# A nanobody against a Flavobacterium TonB-like protein

The starting design was a nanobody that laid its CDR3 loop along a strand of its target, a TonB-like protein from Flavobacterium, and against a neighbouring helix.

Target sequence: MKKLIFFILLFSVTFGQNKKEVTKEEKIYNQNELDETAHYIDGKDLLYAKIYRNYKNPTALEKNDITRCSIAISFTIEKNGKISNLKSIRDCGLGSGEEAIRVLKSIKGWKPGRIKNKAVRSSYIISIHLRNLE

Starting design: QVQLVESGGGSVQAGGSLRLSCAASGVTSSINDMGWFRQAPGKQREFVAAIRWKSGNTYYADSVKGRFTITRDNAKNTMYLQMDSLKPEDTAVYYCNAFRIDEDLWLYFYWGQGTQVTVSS

This is the structural model for those sequences.
């Protein structure tokens, strides 16, 4: 009887530890809250040139003669310059948002935003307005 | 409006060389980059090389780095692709491309008609 009670208490402790480990996350700041904004190290022109070189127009857009597409992707720029939490806010469907996310995931060289000279996590939105895709 | 005209494609044996040319005309003062893409049968179009028009900085796909050289002649508004050590897998239609970005971040792509490159083993 005393051994059974000890076994139940062990399960409770383990479960409680796992809940605590999952619940904490550092704040994600908006760009307007930063002393220094997050940005791509080589500037916008080179960022968009990288996007252009790697963006593959989805076959379904081609088959439907869609030659213009406005895409907006949100993501987190982490304290170490990696990006996460990529999601499409606006796209043309037919794989256009997914392709933009694939291309953005391949781009390195983000600089984190800063508050009082310390790197912080921040939310970033990129707009990609494509014309004459073919 | 930008117009692009490719030339210099053809057939060559593996290990050989070809030089492609692309002449740009029309409203060319706002071009950011010019480059080459290629498309093999049954494959998606892929990036080959680009040059930043003002700075002259060059960029290459990993598959062609060290074998292909992109250059420009600003006086003629012409871009060149020197292709050395050609392999059968380089067989494709090669498209000249120009890229412009405007103040509202619209990305404009201008395409040539393409030129065939065939590399025999």
């Amino acid at each position: 009887m005393k051994k059974l009670i000890f076994f139940i208490l062990l399960f409770s402790v383990t479960f409680g530890q796992n809940k605590k480990e999952v619940t904490k996350e550092e704040k994600i700041y908006n760009q307007n809250e930063l002393d220094e904004t997050a940005h791509y190290i080589d500037g916008k022109d080179l960022l968009y040139a990288k996007i252009y070189r790697n963006y593959k127009n989805p076959t379904a857009l081609e088959k439907n003669d869609i030659t213009r597409c406005s895409i907006a992707i949100s993501f987190t720029i982490e304290k170490n310059g990696k990006i996460s939490n990529l999601k499409s806010i606006r796209d043309c469907g037919l794989g256009s948002g997914e392709e933009a996310i694939r291309v953005l995931k391949s781009i390195k060289g983000w600089k984190p935003g800063r508050i009082k000279n310390k790197a912080v996590r921040s939310s970033y939105i990129i707009s990609i307005h494509l014309r004459n895709l073919e | 409006q930008v117009q692009l005209v490719e030339s210099g494609g053809g057939s060559v044996q593996a290990g050989g060389s070809l030089r492609l040319s692309c002449a740009a005309s029309g409203v060319t003062s706002s071009i950011n980059d010019m480059g080459w893409f290629r498309q093999a049968p049954g494959k998606q179009r892929e990036f080959v090389a680009a040059i930043r028009w003002k700075s002259g900085n060059t960029y290459y796909a990993d598959s062609v780095k060290g074998r292909f050289t992109i250059t420009r002649d600003n006086a003629k508004n012409t871009m060149y692709l020197q292709m050395d050590s050609l392999k059968p897998e380089d067989t494709a239609v090669y498209y000249c491309n120009a890229f412009r970005i405007d103040e509202d971040l619209w990305l404009y792509f201008y395409w040539g008609q393409g030129t065939q490159v065939t590399v025999s083993s």

Numbering is sequential along each chain, not by antibody convention. Binder Leu107 and Phe109 made backbone hydrogen bonds to the target strand at His129 and Arg131. CDR3 side chains covered Tyr48 and Tyr52 on the target helix, while binder Asp33, Phe37, Phe47 and Tyr59 surrounded target Arg53. All structures and outcomes here were computed, and none was confirmed by experiment.

## F99I

Phe99 in CDR3 rested on target Tyr48, Ala49 and Tyr52. With isoleucine there, computed binding fell sharply. The mutant could not be placed reliably, so a gap left against the helix was only a possible explanation.

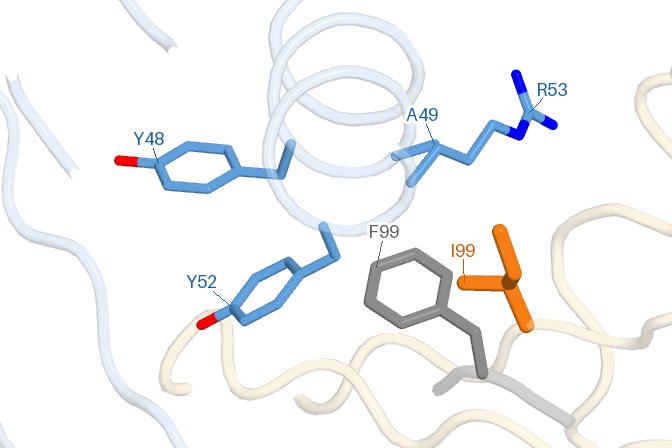
F99I beside target Tyr48, Ala49, Tyr52 and Arg53, with the old side chain gray, the new one orange and target residues blue. Here and below, any dashes link polar atoms that lie close in one sampled model; some don't hold up in repeat predictions, and the text doesn't count them.

## D33E and L105Y

Asp33 in CDR1 formed a salt bridge with target Arg53, and Leu105 in CDR3 touched target Tyr48. The mutant was superior by the score and became the current lead. Glu33 kept the bridge, while Tyr105 also reached target Lys44. Either longer side chain may have helped, despite binder Arg52 now lying near the like-charged target Arg53.

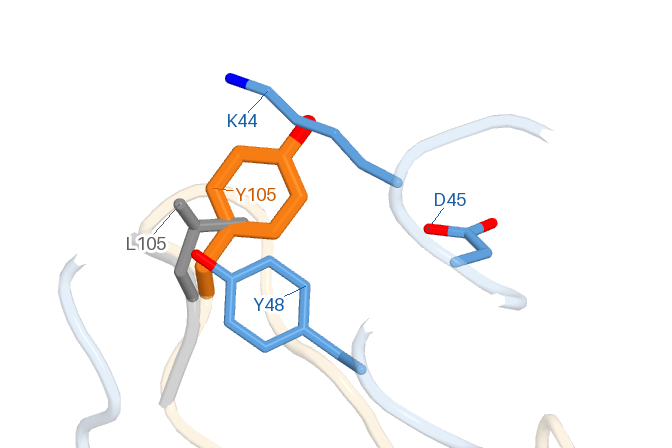
L105Y with target Lys44, Asp45 and Tyr48.

## Y105L and L107V

Binder Tyr105 lay against target Lys44 and Tyr48, and Leu107 against target Tyr48 and Leu130. Computed binding hardly moved, and the lead stayed. Leu105 lost the lysine contact and Val107 the tyrosine contact, but new salt bridges elsewhere, to target Asp45 and Glu134, may have compensated.

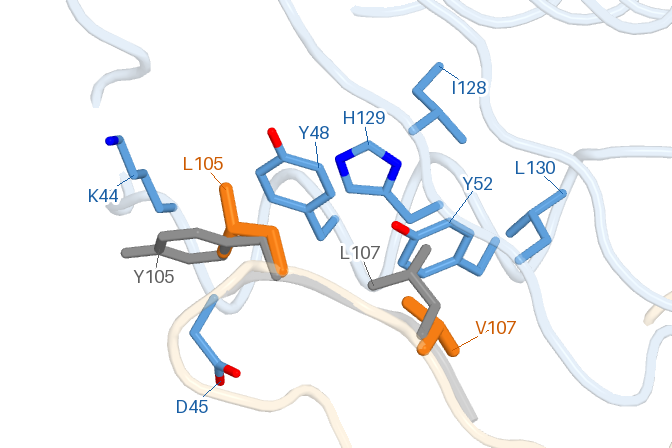
Y105L and L107V with target Lys44, Tyr48 and Leu130.

## F99Y and Y108P

In the current lead, Phe99 touched target Ala49 and Tyr52, while Tyr108 in CDR3 hydrogen-bonded to target Arg131. This mutant was expected to be a much weaker binder. Tyr99 retained only the alanine contact, and Pro108 met target Leu133 instead. The added hydroxyl may have fitted poorly, or proline may have strained the paired strand.

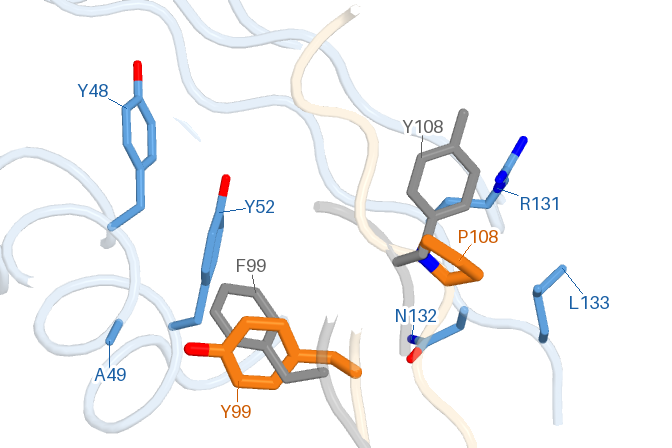
F99Y and Y108P with target Ala49, Tyr52, Arg131 and Leu133.

## L107I

Binder Leu107 spanned helix and strand, touching target Tyr48 and Leu130. The swap made binding less likely, by the model. Ile107 kept the backbone bonds but traded both packing partners for target Tyr52, which lost its hydrogen bond to binder Asn97. Branching nearer the backbone apparently suited these surroundings less well.

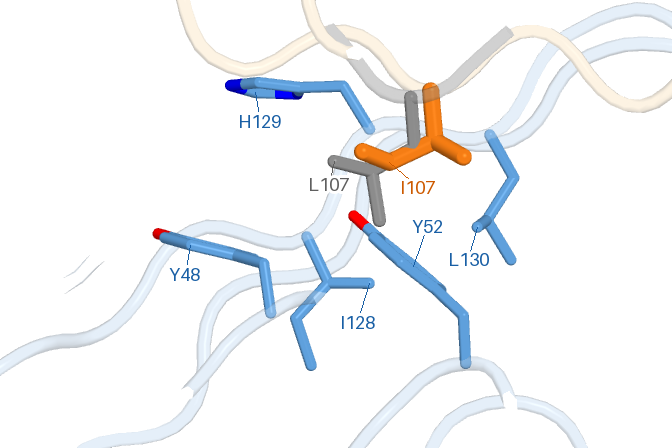
L107I with target Tyr48, Tyr52 and Leu130.

## Y59L, I101W and W106F

Tyr59 in CDR2 touched target Arg53. In CDR3, Ile101 met target Asp45, and Trp106 covered target His129 and Arg131. Computed binding dropped steeply. Those contacts survived, and Trp101 extended to target Ala49 and Tyr52, but binder Phe37 and Asn97 lost that tyrosine. The bulky indole may have displaced them, though no swap was isolated.

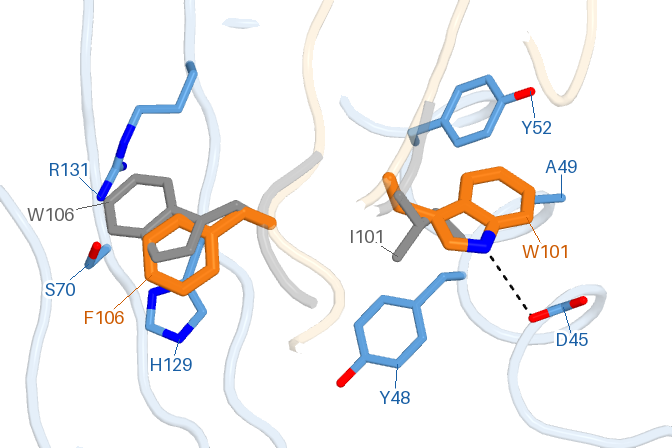
I101W and W106F with target Asp45, Tyr52, His129 and Arg131.

## F109M

Phe109 in CDR3 sat among target Tyr52, Leu130 and Leu133. Computed binding went up, and the swap joined the current lead. Met109 packed against the first two and made backbone hydrogen bonds with target Arg131 and Leu133. Binder Glu33 replaced Asn97 in bonding to target Tyr52, and binder Arg52 bridged to target Asp45. A flexible hydrophobic chain probably let the strands pair more fully.

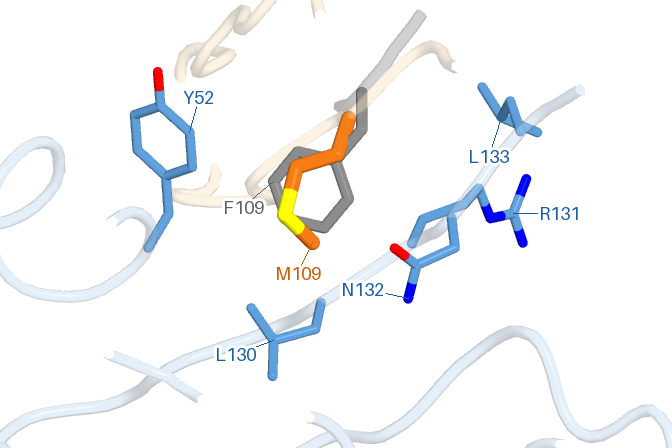
F109M with target Tyr52, Leu130, Arg131 and Leu133.

## Y105K, L107Y and Y108F

Binder Tyr105 hydrogen-bonded to target Lys44 and shared target Tyr48 with Leu107, while Tyr108 leaned on target Arg131. By the score, the mutant was far inferior. Lys105 merely grazed target His129, Tyr107 exchanged target Leu130 for Tyr52, and Phe108 added target Leu133. Lost packing or repulsion between the lysines could have contributed.

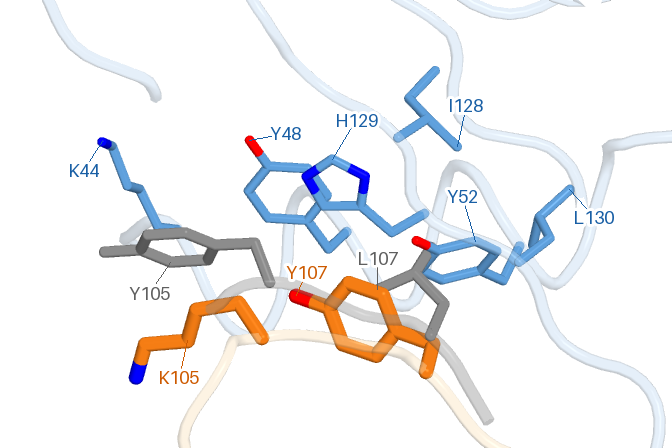
Y105K and L107Y with target Lys44, Tyr48, Tyr52 and His129.

## F99I and Y105L

Binder Phe99 covered target Tyr48, Ala49 and Tyr52, and Tyr105 bonded to target Lys44. A much weaker binder was predicted. Ile99 fell short of target Tyr48, Leu105 could not make the hydrogen bond, and binder Glu33 left target Tyr52. Thinner coverage of the helix was a plausible cause.

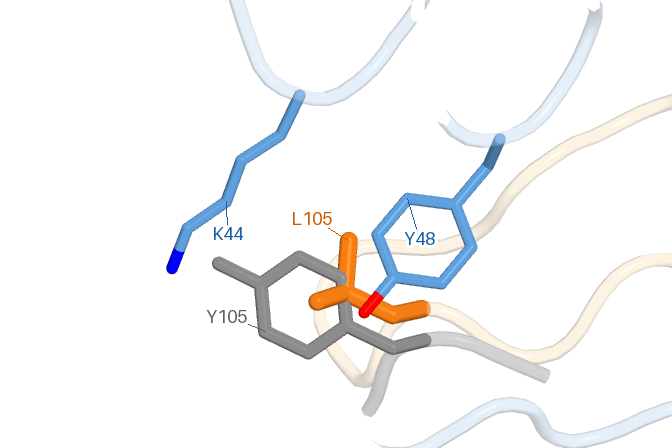
Y105L with target Lys44 and Tyr48.

## N32K and Y108E

Asn32 in CDR1 hydrogen-bonded to target Asp45, and binder Tyr108 lay along target Arg131. The model rated this mutant far less likely to bind. Glu108 gained a salt bridge to that arginine, but Lys32 scarcely reached the aspartate, and binder Tyr105 lost its helix packing. Matching charges apparently could not offset those losses.

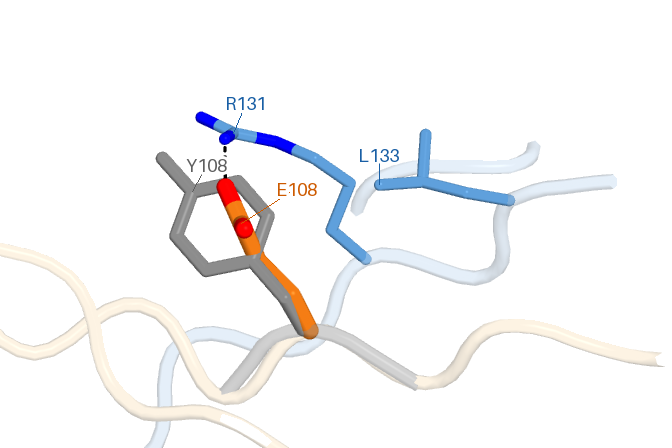
Y108E with target Arg131 and Leu133.

## F99V, I101L and L107I

Binder Phe99, Ile101 and Leu107 all touched target Tyr48, with Phe99 also reaching target Ala49 and Tyr52. Together the swaps raised computed binding, and all three entered the current lead. Each new side chain met target Tyr52. Leu101 and Ile107 also held target Tyr48, and Ile107 retained target Leu130.

Removing the ring at 99 and introducing Ile107 had each been unfavourable earlier. The three residues probably repacked as a unit, although Met109, absent when L107I was tried alone, may also have mattered.

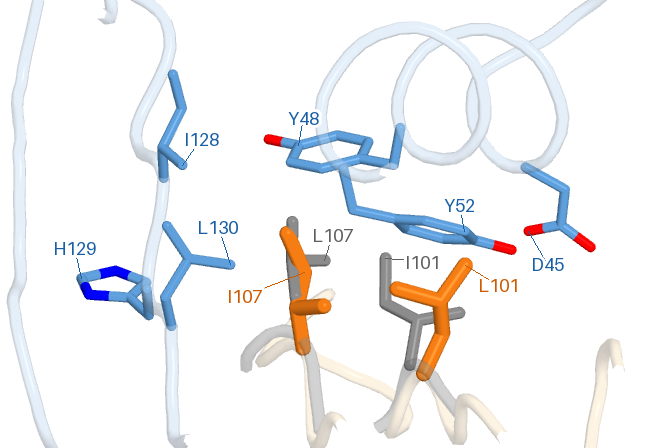
I101L and L107I with target Tyr48, Tyr52 and Leu130.

## M109A

Binder Met109 now touched target Tyr52 and Asn132, with backbone bonds to target Arg131 and Leu133. Computed binding went down markedly. Ala109 still touched the tyrosine but lost the asparagine and the bond to the leucine. Binder Glu33 and Arg52 also lost their bonds to target Tyr52, suggesting that methionine helped align the wider interface.

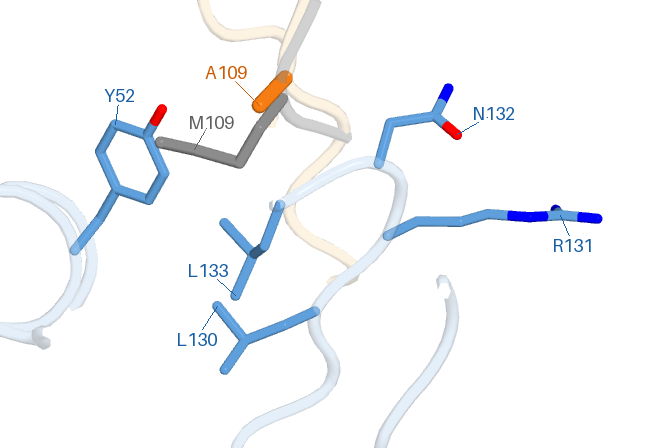
M109A with target Tyr52, Arg131, Asn132 and Leu133.

## E33M, L101K and W106T

Binder Glu33 bonded to target Tyr52 and Arg53, Leu101 touched both helix tyrosines, and Trp106 covered target His129 and Arg131. The mutant scored far below the current lead. No dependable arrangement emerged, so contacts could not explain this. Losing a salt bridge, burying a charge and removing an aromatic surface were all candidates.

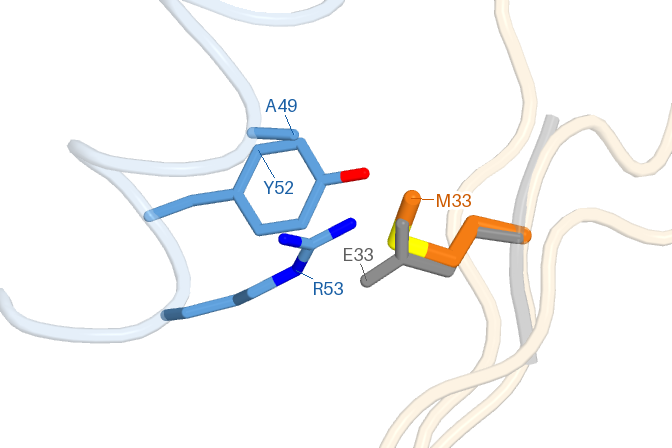
E33M laid onto the lead's pose, with target Ala49, Tyr52 and Arg53.

## E33N, R52F and Y59H

Binder Glu33 and Tyr59 engaged target Arg53, while Arg52 in CDR2 touched target Leu46 and hydrogen-bonded to target Tyr52. Binding became much less likely, by the model. The mutant's placement was uncertain, leaving disruption of this polar network as a guess.

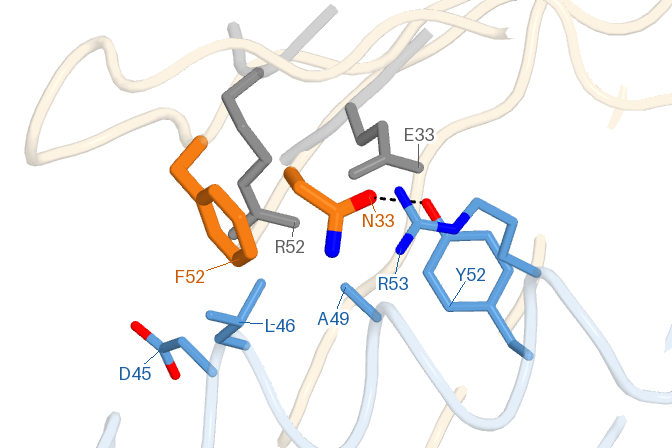
E33N and R52F with target Leu46, Tyr52 and Arg53.

## M109S

Binder Met109 lay against target Tyr52 and Asn132. The serine mutant was expected to be a weaker binder and was not kept. Ser109 preserved both backbone bonds but neither packing contact. Intact strand pairing may explain why it cost less than alanine.

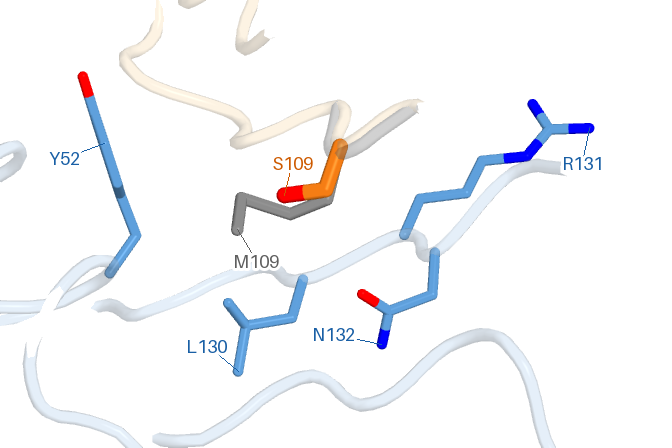
M109S with target Tyr52, Leu130, Arg131 and Asn132.

## The final design

The best design carried D33E, F99V, I101L, L105Y, L107I and F109M. It was far superior to the start by the score, and its interface was predicted with confidence.

Final sequence: QVQLVESGGGSVQAGGSLRLSCAASGVTSSINEMGWFRQAPGKQREFVAAIRWKSGNTYYADSVKGRFTITRDNAKNTMYLQMDSLKPEDTAVYYCNAVRLDEDYWIYMYWGQGTQVTVSS

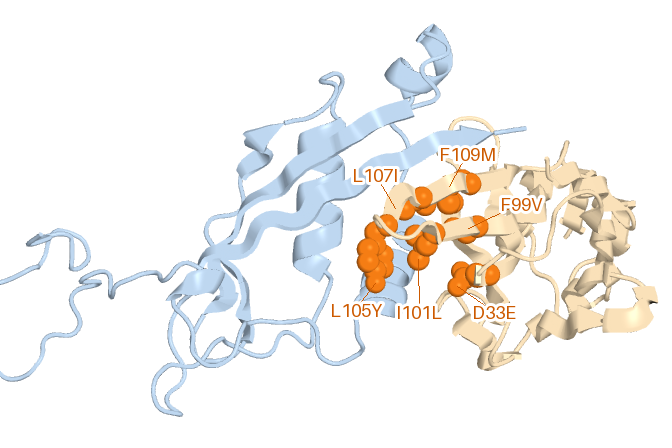
The final complex, with the target pale blue, the binder pale orange and side chains that differ from the start as orange spheres.

## What this target wants from a binder

The predictions favoured a CDR3 whose backbone paired with target His129, Arg131 and Leu133 through binder positions 107, 109 and 111. At 109, flexible, hydrophobic methionine did best. Target Tyr48 and Tyr52 were best covered by a matched aliphatic set, binder Val99, Leu101 and Ile107.

The favoured design also had aromatics at binder positions 105, 106 and 108, an acid at 33 facing target Arg53, and Arg52 and Tyr59 in CDR2. These positions changed only in combinations, so their individual importance remained uncertain.

The predictions argued against small residues at binder position 109, and against isoleucine at 99 or 107 without adjusting the neighbours. Combinations that put new charges, proline, or extra bulk at 99, 101 or 107 into CDR3 also fared poorly, as did those that removed the acid at 33.